Side-chain substitutions in an antibody against a VRR-NUC domain protein

The target was a VRR-NUC domain-containing protein from Candidatus Competibacteraceae: MPRAFRLVPDNPKEVDRQAEIIRYLIAEPKVKFIIRVNGGGRFIKGAFVWFYKLFVKGYEPQHGKGVSDLIGLLRDGRFFAIEVKRPDSETKQDRAALQAAFLKIVQESGGVSGIAETWRDAKKIITGEQA

The starting binder was an antibody Fv fragment: VH: QVQLQQSDAELVKPGASVKISCKASGYNFTYFDTHWAKQKPEQGLEWIGYIFPYNGEQKYNEKFKGKATLTADKSSSTAYMQLNSLTSEDSAVYFCKRDSMSHWGQGTTLTVSS VL: DIQMTQSPASLSVSVGETVTITCRASENIFFVLAWYQQKQGKSPQLLVYAADLREDGVPSRFSGSGSGTQYSLKINSLQSEDFGSYYCQHHYQGTYTFGGGTRLEIK

Antibody residues carry the prefix H: for the heavy chain or L: for the light, and target residues carry none. Numbering is sequential along each chain. Every structure and binding effect described here was predicted by computation, not measured.

The site combined helices and loops. The light chain lay mainly against a helical surface, where Tyr24, Ala27 and Trp119 sat among the charged Glu20, Arg23, Arg120 and Lys123. The heavy chain mostly met loops bearing Pro29, Lys30, Arg75, Asp76 and Glu129. Each step was built on and compared with the baseline, the best design up to that point.

Step 1. H:R98L and L:L53D were made together. H:Arg98 had formed a salt bridge with Glu129, while L:Leu53 had rested against Glu20, Tyr24 and Trp119. Predicted affinity fell sharply, and the variant could not be placed reliably on the target. Losing an ion pair and putting a carboxylate against aromatic rings could each have been costly, but their effects were not separated.

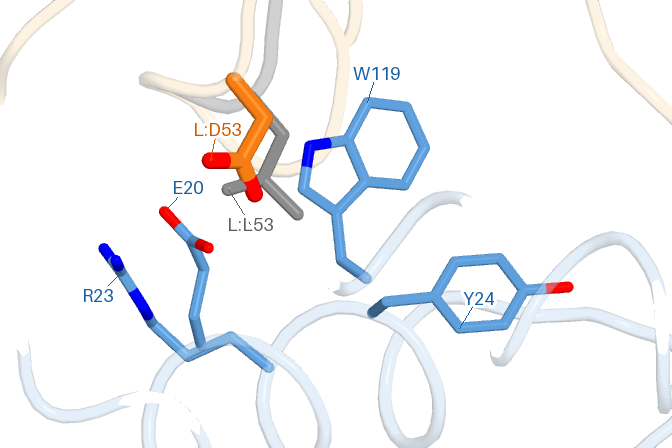
L:L53D is overlaid on the earlier pose, with the old side chain gray, the new one orange, and target residues Glu20, Arg23, Tyr24 and Trp119 blue. Here and below, any dashes link polar atoms that lie close in one sampled model; the description keeps to bonds found in a majority of the models.

Step 2. H:Y31F removed the hydroxyl from a CDR-H1 tyrosine that touched Asp76 and hydrogen-bonded to Lys30 through its backbone. The substitution was predicted to be harmless, though it offered no gain and was not kept. Phenylalanine made the same contacts, suggesting that the hydroxyl contributed little.

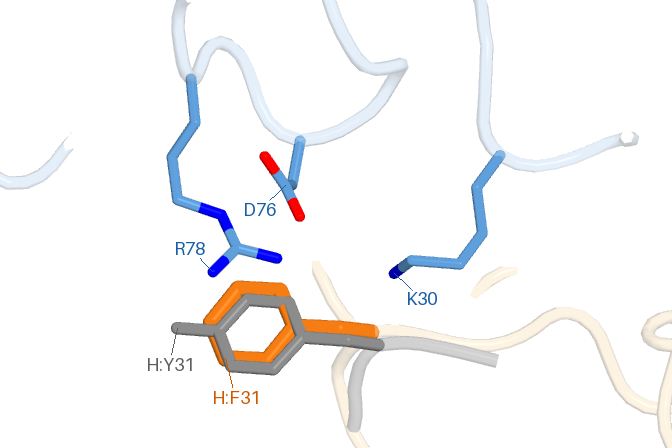
H:Y31F is shown with Lys30, Asp76 and Arg78.

Step 3. H:S100A replaced a CDR-H3 serine that only grazed Lys123. Predicted affinity hardly moved, and the baseline stood. Alanine brushed Pro29, while neighboring H:Asp99 lost its contact with that proline, apparently at little net cost.

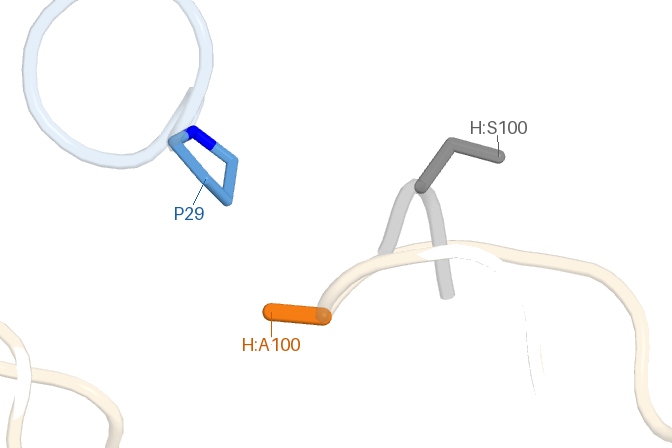
H:S100A appears beside Pro29, with the old binder overlaid on the new pose.

Step 4. H:S100T added a methyl group to the same serine near Lys123. This variant matched the baseline in silico and was set aside. Threonine made only glancing contact with Pro29, so the position seemed to accept several small side chains.

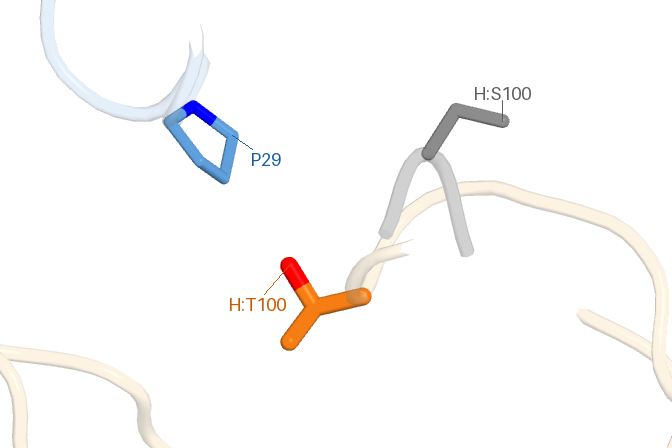
H:S100T appears beside Pro29, with the old binder overlaid on the new pose.

Step 5. H:F52L was paired with L:H91R. H:Phe52 had lain against Arg75, and L:His91 had hydrogen-bonded to the backbone of Ala27. The pair was predicted to be very harmful, and no dependable model of the complex emerged. Either the loss of a ring beside Arg75 or a long cation near Ala27 might have been responsible.

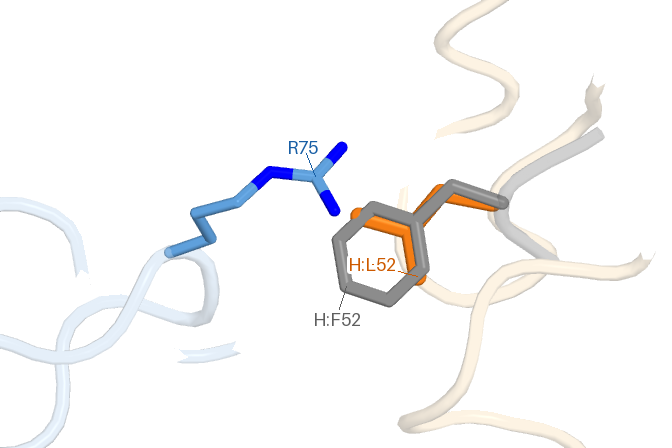
H:F52L is shown with Arg75.

Step 6. H:Y54L changed a CDR-H2 tyrosine that leaned on Asp76 and hydrogen-bonded to its backbone. Predicted affinity stayed level, so tyrosine remained. Leucine preserved the packing without the hydrogen bond, which implied that this bond was dispensable here.

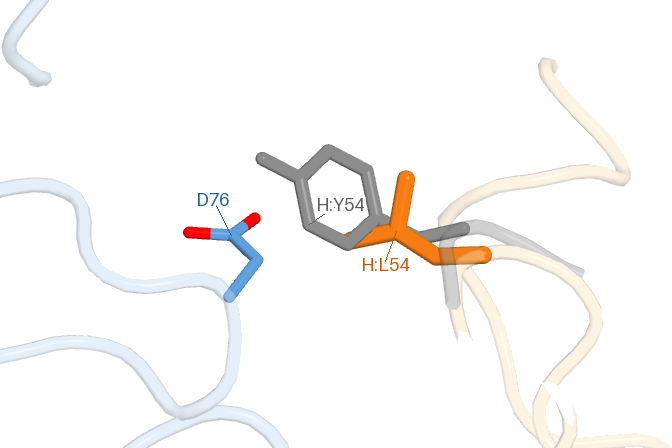
H:Y54L is shown with Asp76.

Step 7. H:F52E put an acid in place of the CDR-H2 ring that contacted Arg75. The variant underperformed in silico, and its position on the target was uncertain. Opposite charge was evidently not enough. Arg75 already had salt bridges to H:Asp33 and H:Glu57, so a flat aromatic face probably served it better than another carboxylate.

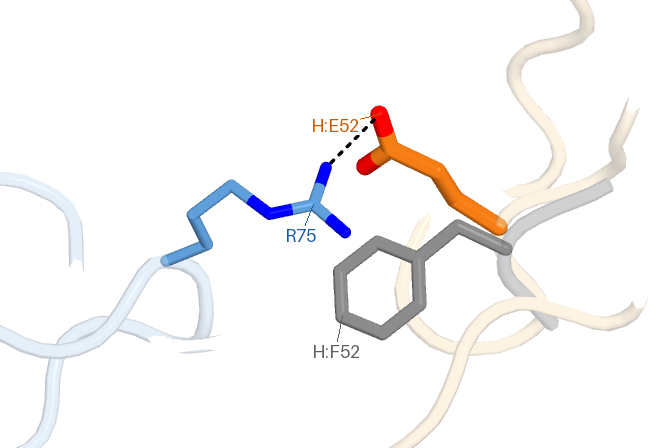
H:F52E is shown with Arg75.

Step 8. H:M101Y introduced a ring in CDR-H3 where methionine had scarcely reached Lys123. The change was predicted to be neutral and was not adopted. Tyrosine merely skimmed Pro29, and its extra surface appeared to find little use.

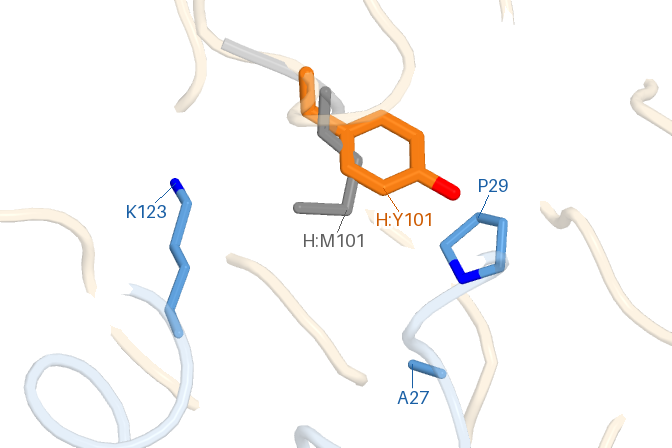
H:M101Y is shown with Ala27, Pro29 and Lys123.

Step 9. L:D56Q and L:H91Y altered, respectively, the salt-bridge partner of Arg120 and the CDR-L3 histidine bonded to the Ala27 backbone. Predicted affinity fell, and the new contacts could not be assigned with confidence. The lost charge, the larger ring or both may have mattered.

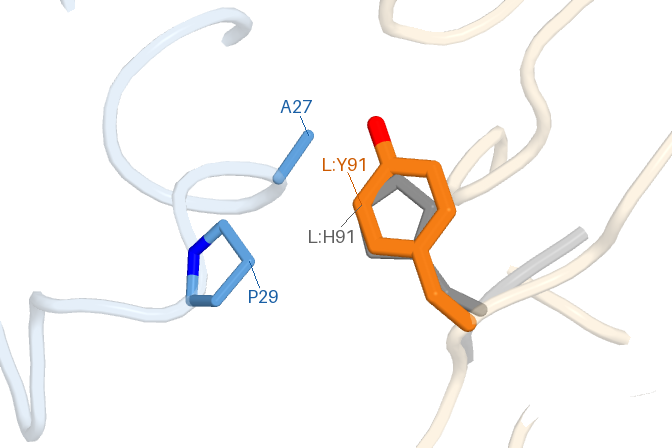
L:H91Y is shown with Ala27 and Pro29.

Step 10. H:M101G removed the methionine side chain that had lightly touched Lys123. The variant outperformed the starting design in silico and became the baseline. Glycine remained at the fringe of Lys123, while H:Tyr31 gained contact with Arg78. Less bulk or a freer backbone may have let the heavy chain settle differently, although the local contacts did not explain the gain.

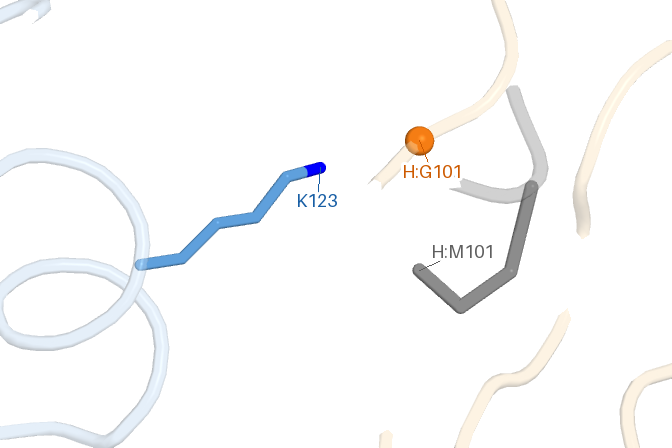
H:M101G is shown with Lys123.

Step 11. H:Y31F was repeated on the new baseline, where the tyrosine touched Arg78 as well as Asp76 and Lys30. Predicted affinity was again essentially unchanged, and tyrosine stayed. Phenylalanine reproduced the packing and the backbone hydrogen bond, so even the added contact seemed not to need the hydroxyl.

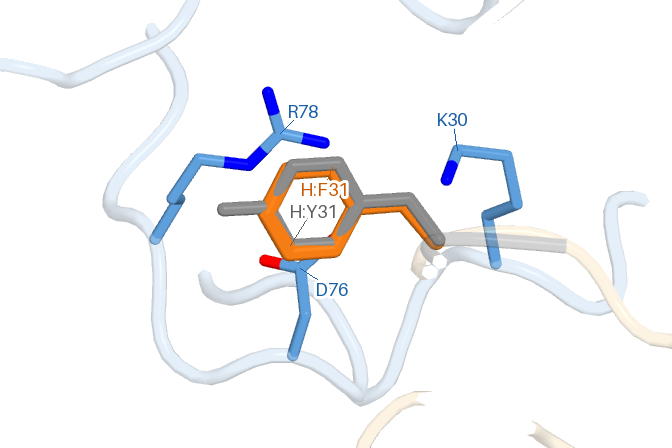
H:Y31F is shown with Lys30, Asp76 and Arg78.

Step 12. H:Y50H exchanged a CDR-H2 tyrosine that had marginal contact with Arg75. It was predicted to be neither helpful nor harmful and was dropped. Histidine made no persistent contact with the target, consistent with a peripheral role. Elsewhere, L:Phe31 came to rest against Arg23.

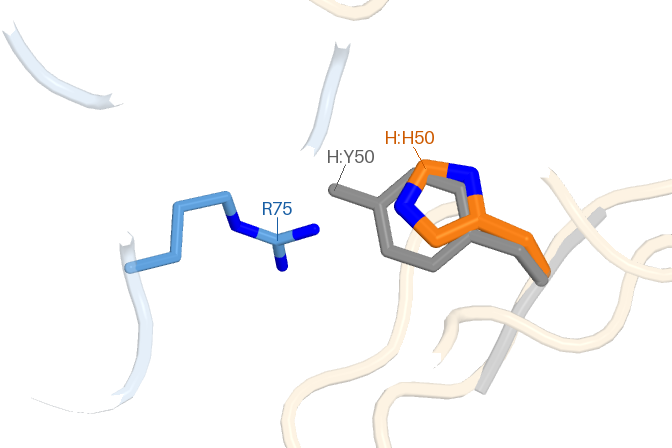
H:Y50H is shown with Arg75.

Step 13. L:Y49I replaced a framework tyrosine that lay against Tyr24 and Ala27 and hydrogen-bonded to the Ala27 backbone. Predicted affinity rose, and the substitution joined H:M101G in the baseline. Isoleucine gave up the Ala27 contacts and nestled against Tyr24 and Trp119. A compact, branched hydrocarbon probably fitted this aromatic patch well enough to outweigh the lost hydrogen bond.

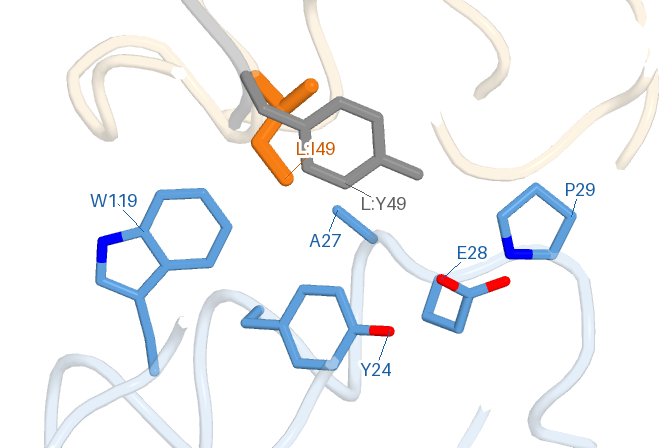
L:Y49I is shown with Tyr24, Ala27, Glu28, Pro29 and Trp119.

Step 14. L:L53R placed a positive charge in CDR-L2 where leucine had contacted Glu20, Tyr24 and Trp119. In silico, the variant underperformed by a wide margin and was discarded. Arginine still reached Glu20 and Trp119, but it lost Tyr24 and came close to Arg23. Repulsion and poorer nonpolar packing were the likely causes. H:Tyr31 also lost Arg78, and new contacts of H:Ser100 with Lys30 and L:Val32 with Ala27 did not compensate.

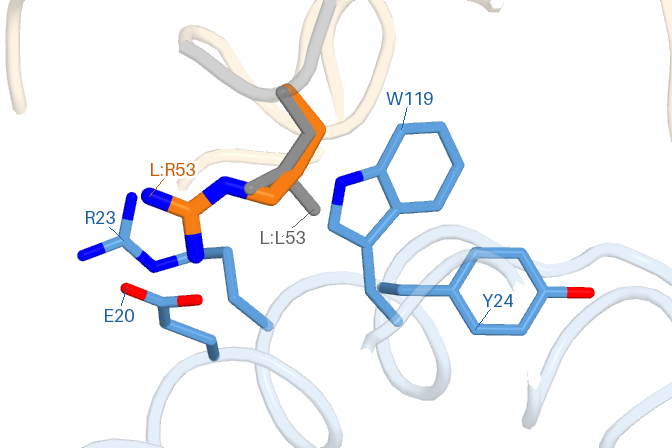
L:L53R is shown with Glu20, Arg23, Tyr24 and Trp119.

Step 15. H:F32Y was combined with L:R54Q. H:Phe32 had sat against Lys30 and Thr127, and the backbone of L:Arg54 had hydrogen-bonded to Arg120. Predicted affinity held steady, leaving the baseline as it was. H:Tyr32 kept Lys30 and traded packing against Thr127 for a hydrogen bond to its backbone. L:Gln54 retained the bond to Arg120, as expected for a main-chain interaction.

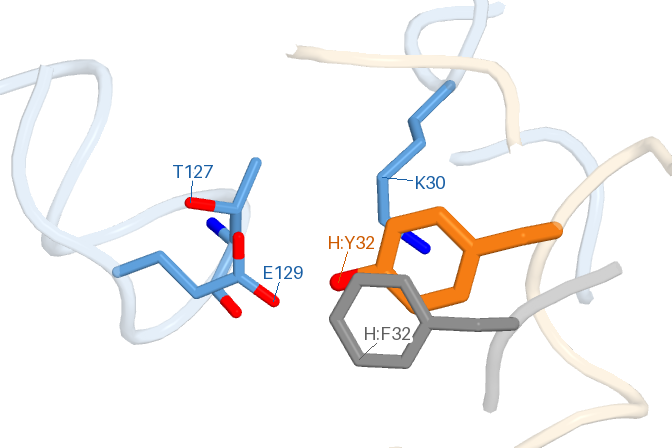
H:F32Y is shown with Lys30, Thr127 and Glu129.

Step 16. H:D99S and L:D52E changed two aspartates. H:Asp99 had touched Pro29 and lain near Glu28, while L:Asp52 had formed a salt bridge with Arg23. The pair was predicted to be helpful, and both entered the baseline. H:Ser99 kept Pro29 without holding a negative charge beside Glu28. The longer L:Glu52 maintained the salt bridge and also packed along Arg23, which gained a hydrogen bond with the backbone of L:Ala50. Relief of repulsion, a closer fit around Arg23 or both could have produced the improvement.

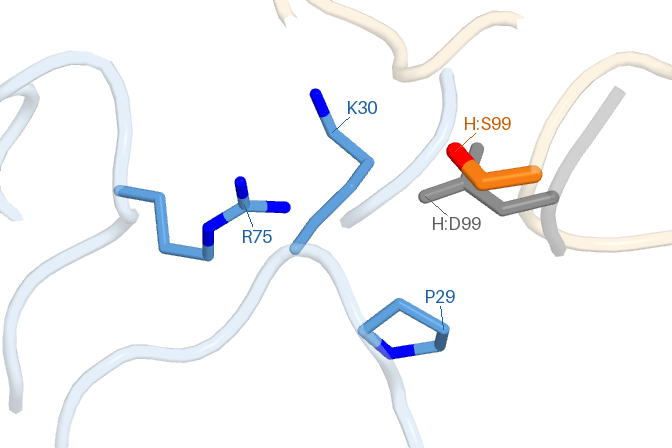
H:D99S is shown with Pro29, Lys30 and Arg75.

Step 17. H:F32L accompanied L:L53I. H:Phe32 had contacted Lys30 and Thr127, and L:Leu53 by now touched Glu20, Arg23, Tyr24 and Trp119. Predicted affinity fell steeply, and neither change was kept. H:Leu32 hardly reached Lys30, whereas L:Ile53 retained the leucine's partners. Elsewhere, H:Tyr54 lost its hydrogen bond to Asp76 and L:Asp56 gained packing against Arg120. The contacts pointed toward the missing ring, but a cost from isoleucine's different branching could not be excluded.

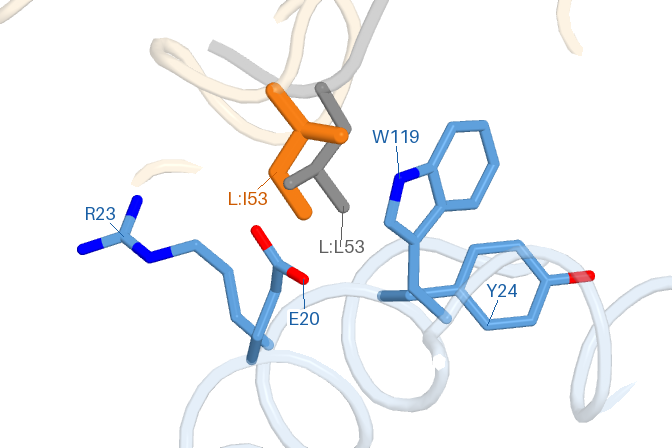
L:L53I is shown with Glu20, Arg23, Tyr24 and Trp119.

The best design overall came from step 16. It carried H:D99S, H:M101G, L:Y49I and L:D52E, and it far outperformed the starting antibody in silico.

Its sequence was: VH: QVQLQQSDAELVKPGASVKISCKASGYNFTYFDTHWAKQKPEQGLEWIGYIFPYNGEQKYNEKFKGKATLTADKSSSTAYMQLNSLTSEDSAVYFCKRSSGSHWGQGTTLTVSS VL: DIQMTQSPASLSVSVGETVTITCRASENIFFVLAWYQQKQGKSPQLLVIAAELREDGVPSRFSGSGSGTQYSLKINSLQSEDFGSYYCQHHYQGTYTFGGGTRLEIK

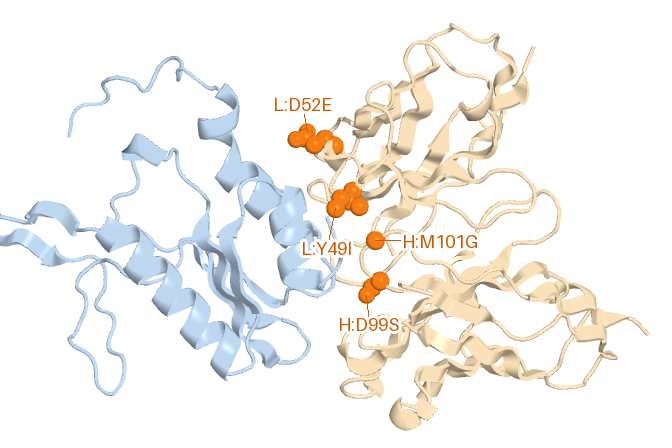
The final complex is shown with the target pale blue, the binder pale orange, and the side chains that differ from the start as orange spheres.

On the helical surface, the predictions favored aliphatic side chains against Tyr24 and Trp119, supplied by L:Ile49 and L:Leu53. Acids met the surrounding basic residues: L:Glu52 paired with Arg23, L:Glu55 with Lys123, and L:Asp56 with Arg120. L:His91 bonded to the Ala27 backbone and seemed worth preserving, although it was only ever changed alongside another residue.

Over the loops, the favored design placed aromatic rings against long basic side chains, with H:Phe52 on Arg75 and H:Phe32 on Lys30, where tyrosine also served. H:Asp33 and H:Glu57 formed salt bridges with Arg75, and H:Arg98 with Glu129. Small, uncharged residues followed in CDR-H3, with serine at H:99 and H:100 and glycine at H:101. The hydroxyl of H:Tyr31 and the hydrogen bond from H:Tyr54 appeared optional. The predictions argued against a charge at L:53 or an acid at H:52 and, less certainly because the evidence came from paired substitutions, against removing the ring at H:32, breaking the salt bridges at H:98 and L:56, or leaving an acid beside Glu28.